Student: The target is a cytochrome c from Nitrospirota: MIRQAAVPLLFFSALLASGCAEPKTASGINGVTPVHLPDVRTPVQLDADARQEHRAVMLQHLETVQAIVAALADEDYRLAQGLTETHLGFFMHRHAMARQQPENFPPAYHDLAMAHHEAAEKLADAMPSRDLKQILPEFNKVLKACVACHLEYKLRSS

The starting minibinder is: SELEELIDEFEDKMFESQDLIFAIRNKISEEVTNDIYRKKYSAFRKYFKAVDNYDEKGDEESEKDAIKKIKKLIKKMDKIIALIKKLRKNN

The two are predicted to dock like this:
């Protein structure tokens, strides 16, 4: 006379109680100590609408990276090429940037963004090779450019 | 010019379709999402080739060719956008 629904609920509750525990040592992805360092990034001052747009674009970039990895795992290099070119390359950058108050970003930010989109175009060009030994080094350059921008800049309200 | 207006229109539809599919991507299957992305990319490559050909040649023939091709690609993008909106309404 044990209800099956009670067992899943108890198991689910136990997972929720422990599900947010990420070791503080894992917070050192950038090679820093397990304690959080002061945020020394250069602030970029945007109004509320521009900040919301920037966050949405960053989430779209992350989901695009995930989708490219999935396409490569399925050996769908044409799809991987399309995702890279249309969502990470210069085509998307021009449109997205226009909605983010581009005049409020310092010149060095735009240099990093340019380098990121140049790397994305080279990654797209490597996809037809169907060779991960050619593709993954270009993908790594794209990800390094993403990290470099995130290590340098943060958003601040205007 | 007519070509500049068509370029702007096609690109706006690429951005609109991206925003629309992004909003529902987690509510539809990966197979359906990827099929839409393949269709969008096919249209984008034809668009890019037509614009690149005009940029390279710069003559009236290449301009008229780009206008004709981009008009057809805008109609294709309208069909893709309609599909995404139907998927959104059903989810």
């Amino acid at each position: 006379m044990i209800r099956q629904a009670a067992v899943p609920l108890l198991f689910f509750s136990a997972l929720l109680a422990s599900g947010c525990a990420e070791p503080k040592t894992a917070s050192g992805i950038n090679g820093v100590t397990p304690v959080h360092l002061p945020d020394v990034r250069t602030p970029v001052q945007l109004d509320a609408d521009a900040r919301q747009e920037h966050r949405a674009v960053m989430l779209q970039h992350l989901e695009t990276v995930q989708a490219i990895v999935a396409a490569l795992a399925d050996e769908d290099y044409r799809l991987a090429q399309g995702l890279t070119e249309t969502h990470l390359g210069f085509f998307m950058h021009r449109h997205a940037m226009a909605r983010q108050q581009p005049e409020n970003f310092p010149p060095a930010y735009h240099d990093l963004a340019m380098a990121h989109h140049e790397a994305a175009e080279k990654l797209a060009d490597a996809m037809p090779s169907r060779d991960l030994k050619q593709i993954l080094p270009e993908f790594n350059k794209v990800l390094k450019a993403c990290v470099a921008c995130h290590l340098e800049y943060k958003l601040r309200s205007s | 010019s007519e070509l500049e207006e068509l370029i702007d229109e096609f690109e706006d539809k690429m951005f609109e379709s991206q925003d629309l599919i992004f909003a529902i991507r987690n509510k539809i299957s990966e197979e359906v999402t990827n099929d839409i992305y393949r269709k969008k990319y096919s249209a984008f490559r034809k668009y890019f080739k037509a614009v690149d050909n005009y940029d390279e040649k710069g003559d009236e023939e290449s301009e008229k060719d780009a206008i004709k091709k981009i008009k057809k690609l805008i109609k294709k993008m309208d069909k893709i956008i309609a599909l995404i909106k139907k998927l959104r309404k059903n989810n």

All structures and binding effects here are model predictions, so experiments might show something different.

Is R45->N, in the binder's second helix, predicted to be good or bad for binding?

Tutor: Bad. R45 forms a salt bridge with the target's E85, and with the shorter, neutral asparagine no reliable pose emerges. The lost charge pair may contribute, but that alone doesn't show the position needs a charge.

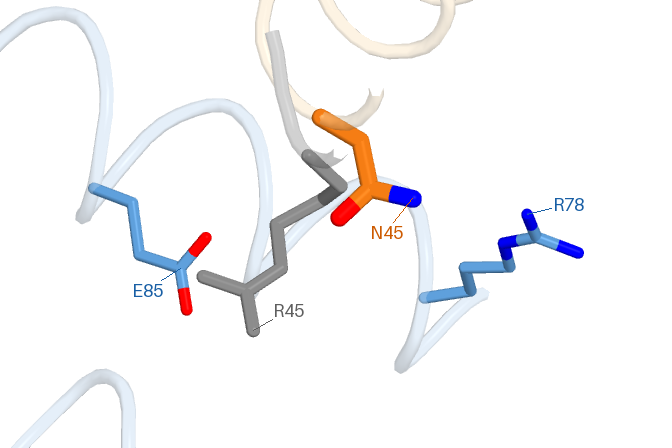
R45->N near the target's R78 and E85, with the old side chain gray, the new one orange and target residues blue. In every panel, a dashed line is a polar contact in that particular model; the description keeps to bonds found in a majority of the models.

Student: Would Y37->W, on the same helix, make a stronger or weaker candidate?

Tutor: Stronger, the predictions suggest, and it becomes the running best. Tyrosine rests against the target's L83 and H87. Tryptophan keeps L83 and reaches A67 and L79, while binder F22 picks up H87. The larger ring probably covers this hydrophobic patch better.

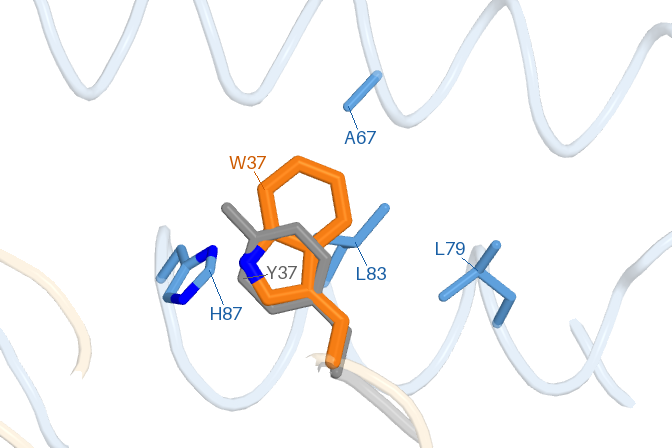
Y37->W beside the target's A67, L79, L83 and H87.

Student: How would F44->V change engagement with the target?

Tutor: It sharply weakens predicted engagement. F44, on helix 2, lies against the target's E85, T86 and F91. Valine leaves the placement uncertain, perhaps because it is too short to span that surface.

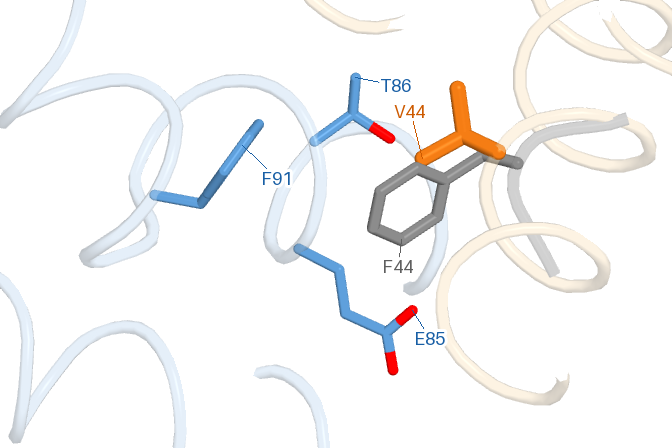
F44->V with the target's E85, T86 and F91.

Student: Good or bad for binding: E30->F/W37->I, both on helix 2?

Tutor: Very bad, as modelled. E30 only grazes the target's A70, whereas W37 covers A67, L79 and L83. The variant has no dependable pose. Losing the large ring is a plausible cause, but the changes can't be separated here.

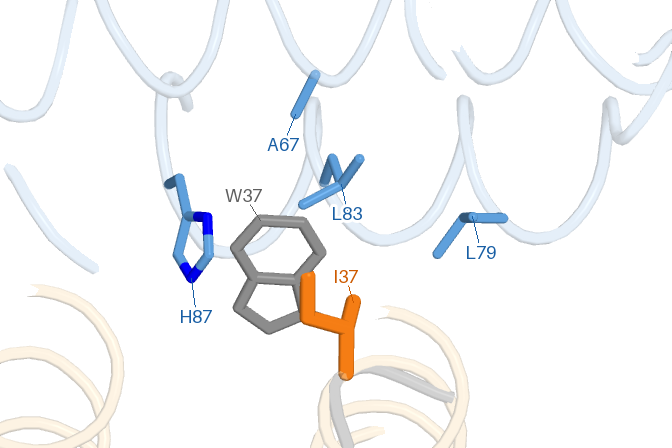
W37->I overlaid on the earlier pose, with the target's A67, L79, L83 and H87.

Student: Is F15->Y, on helix 1, a stronger or weaker candidate?

Tutor: Stronger, by prediction, so it joins W37 in the running best. The ring still contacts the target's F91, M92 and H95, and tyrosine adds a hydrogen bond to the F91 backbone. That seems to outweigh binder R45 now sitting near the target's like-charged R78.

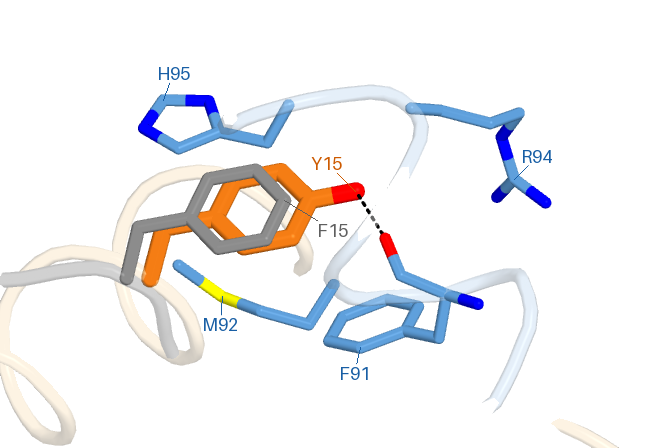
F15->Y among the target's F91, M92, R94 and H95.

Student: What does E11->R, also on helix 1, do to engagement?

Tutor: It is expected to weaken it greatly. Both residues touch the target's F91, but only glutamate forms a salt bridge with R94. Putting a positive charge there likely turns attraction into repulsion, and a new salt bridge between binder R25 and target E63 doesn't compensate.

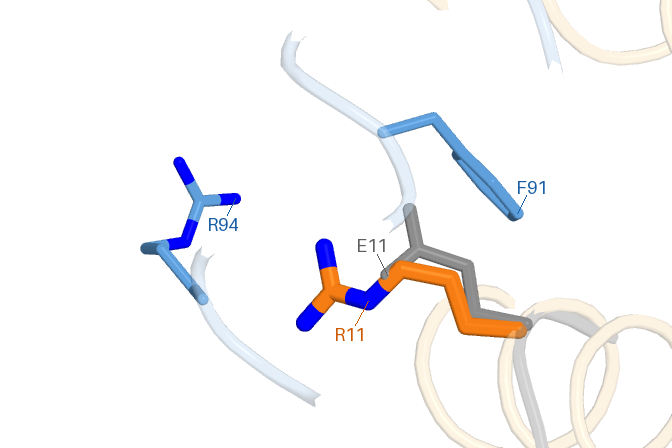
E11->R near the target's F91 and R94, with the old binder overlaid on the new pose.

Student: Is F22->M good or bad for binding?

Tutor: Very bad, in the predictions. From helix 1, F22 presses on the target's Q60, E63 and H87. Methionine gives no trustworthy pose despite being hydrophobic, which suggests that the flat, rigid ring matters.

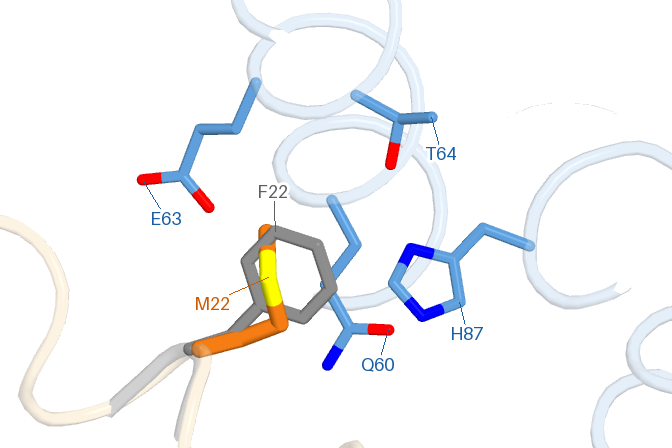
F22->M overlaid on the earlier pose, with the target's Q60, E63, T64 and H87.

Student: Would Q18->V/Y41->P be a stronger or weaker candidate?

Tutor: Much weaker, computationally, with no convincing placement. Binder Q18 hydrogen-bonds to the target's Q60 and H87, which valine's side chain cannot do. Binder Y41 lies across the target's R78, Q81, G82, E85 and T86 and hydrogen-bonds to E85. Proline removes that ring and may distort helix 2. Either change could be responsible.

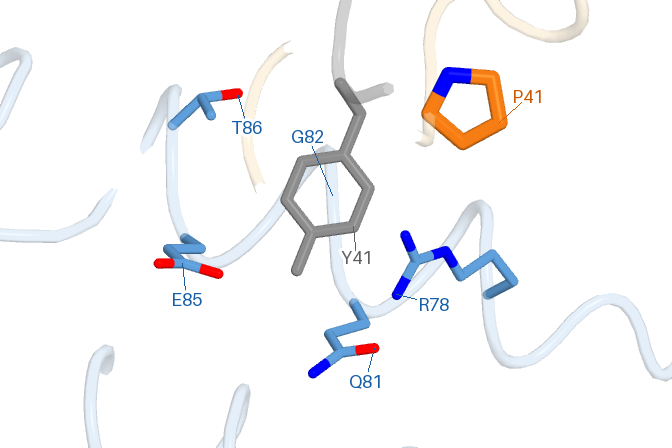
Y41->P overlaid on the earlier pose, with the target's R78, Q81, G82, E85 and T86.

Student: How would E30->Y alter engagement?

Tutor: It greatly weakens modelled engagement. Glutamate just brushes the target's Q66 and A70, and tyrosine finds no lasting contact. Binder Y41 also loses touch with target R78, but these small shifts don't explain so large a drop.

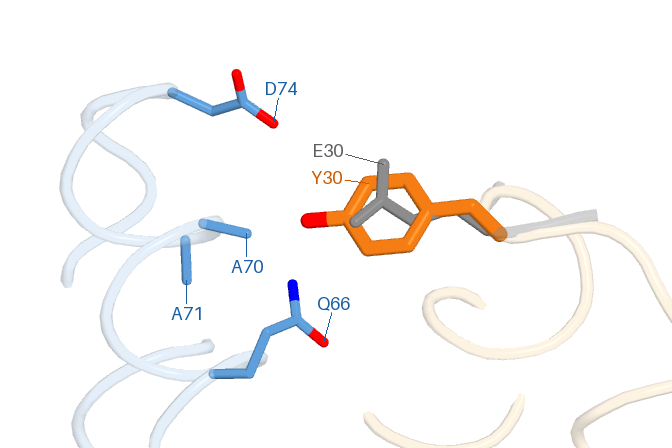
E30->Y near the target's Q66, A70, A71 and D74.

Student: Good or bad: R38->Y, on helix 2?

Tutor: Very bad for predicted binding. R38 forms a salt bridge with D76, in a target loop, and leans on L79. With tyrosine the pose is unresolved, possibly because a neutral ring cannot replace that charge pairing.

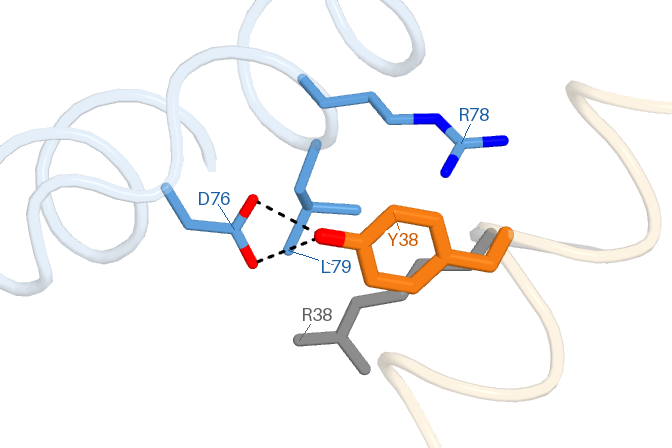
R38->Y with the target's D76, R78 and L79.

Student: Does W37->I alone give a stronger or weaker candidate?

Tutor: A far weaker one is predicted. In the running best, W37 contacts the target's A67, L79, L83 and H87, and isoleucine yields no settled pose. This change is damaging even without E30->F, so the patch apparently needs a broad ring as well as hydrophobicity.

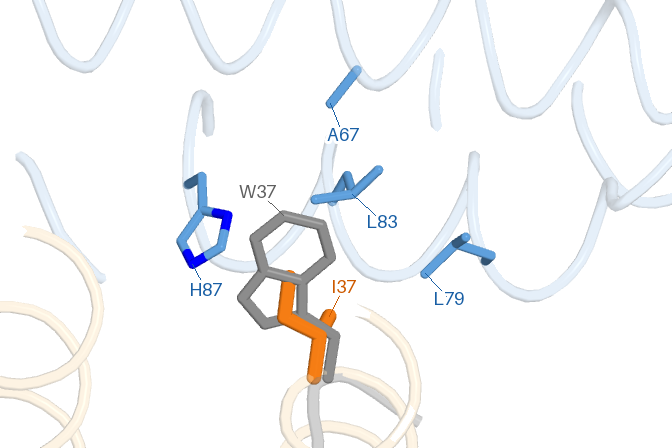
W37->I beside the target's A67, L79, L83 and H87.

Student: How does Q18->K, on helix 1, affect engagement?

Tutor: It strengthens predicted engagement and is carried forward. Lysine keeps the hydrogen bond to the target's Q60 and the packing on H87 and M92, though not the hydrogen bond to H87. Its long chain and polar tip seem to suit this mixed surface.

Other contacts shift too. Binder E11 gains a hydrogen bond to target H95. Binder Y15 leaves target F91 to hydrogen-bond with E53 and touch A96, and binder W37 loses target A67. The benefit may come from this wider rearrangement.

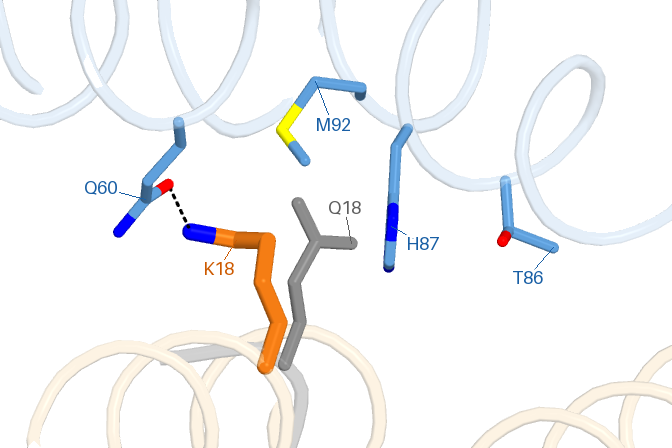
Q18->K among the target's Q60, T86, H87 and M92.

Student: Is M14->L/F22->Q, both on helix 1, good or bad?

Tutor: Very bad, the model indicates, and no clear pose remains. M14 ordinarily rests on the target's F91, and F22 on Q60, E63 and H87. Losing the ring fits the earlier F22->M result, but leucine's share is unknown.

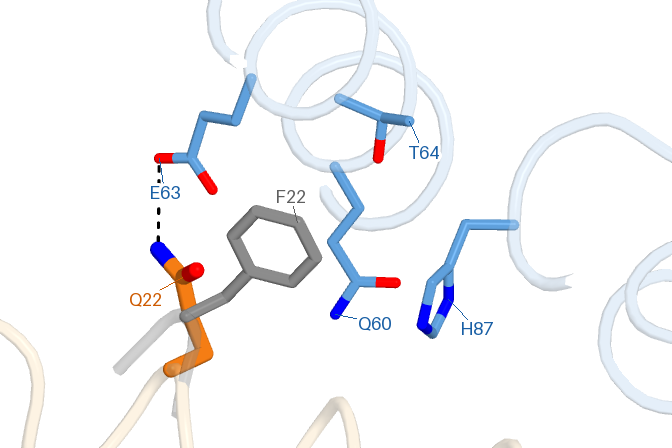
F22->Q with the target's Q60, E63, T64 and H87.

Student: Would R25->M, further along that helix, be stronger or weaker?

Tutor: Much weaker, by prediction. R25 makes a salt bridge with the target's E63 and a hydrogen bond to Q66. Methionine is long but lacks the charged, hydrogen-donating tip, which may be why its variant can't be placed reliably.

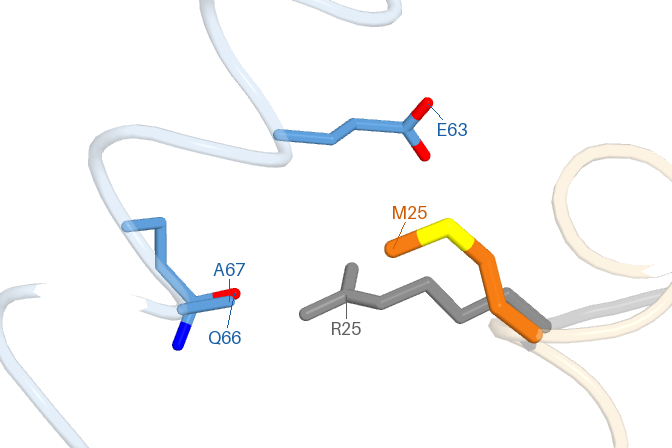
R25->M overlaid on the earlier pose, with the target's E63, Q66 and A67.

Student: How would F48->R/M77->I, on helices 2 and 3, change engagement?

Tutor: They strengthen computed engagement, and both enter the running best. Neither position touches the target consistently, before or after, so contacts don't explain the gain. An effect on the binder's own fold is conceivable, and neither change can be credited alone.

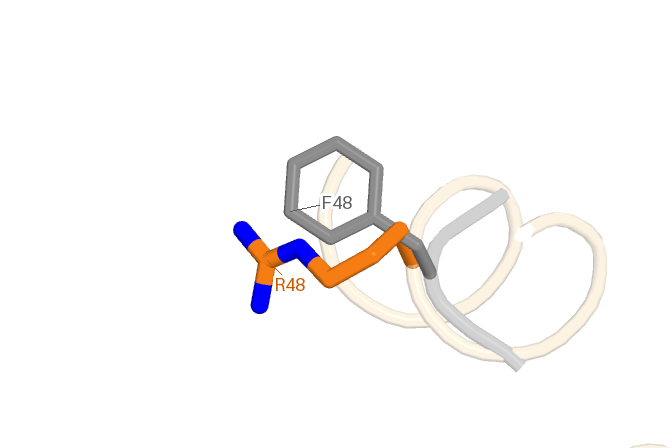
F48->R, with no target residue close enough to be drawn.

Student: Good or bad for binding: R45->Y?

Tutor: Neither, as predicted, so the running best keeps arginine. Tyrosine gives up the salt bridge with the target's E85 and only skims R78. The bridge therefore seems dispensable here. Asparagine's earlier setback might instead reflect its smaller size or poorer fit to a helix.

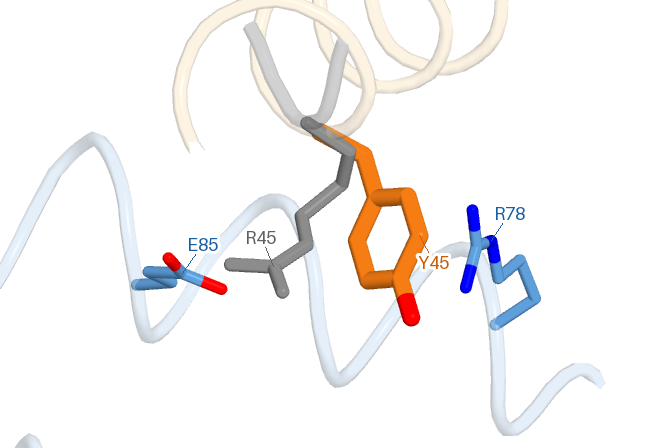
R45->Y near the target's R78 and E85.

Student: Which design is best overall, and what does this target want?

Tutor: The best carries F15->Y/Q18->K/Y37->W/F48->R/M77->I. It is predicted to bind far better than the start, with a confidently modelled interface: SELEELIDEFEDKMYESKDLIFAIRNKISEEVTNDIWRKKYSAFRKYRKAVDNYDEKGDEESEKDAIKKIKKLIKKIDKIIALIKKLRKNN

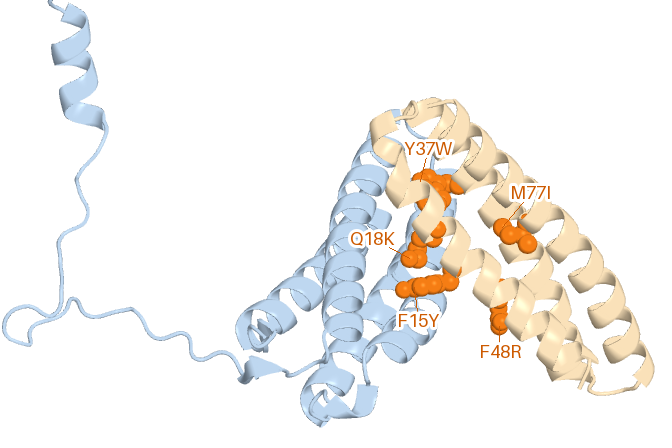
The final complex, with the target pale blue, the binder pale orange and side chains that differ from the start as orange spheres.

Tutor: The predictions favor aromatic rings across the target's helices: binder W37 on L83 and H87, F22 on Q60, E63 and H87, and F44 on E85, T86 and F91. Binder Y15 adds packing around target M92 and H95 and a hydrogen bond to E53. Binder Y41 and M14 also contact the target, though neither is changed alone.

Around these, the predictions favor matched polar groups: binder E11 opposite target R94, R38 opposite D76, and K18 hydrogen-bonding to Q60. Binder R25 also appears important, although its bridge to target E63 comes and goes and is absent from the final model. Binder position 45 accepts arginine or tyrosine, while asparagine fares worse.

They disfavor replacing the binder's rings at 22, 37 or 44 with smaller or more flexible side chains, reversing the charge at 11, removing it at 25 or 38, and putting tyrosine at 30.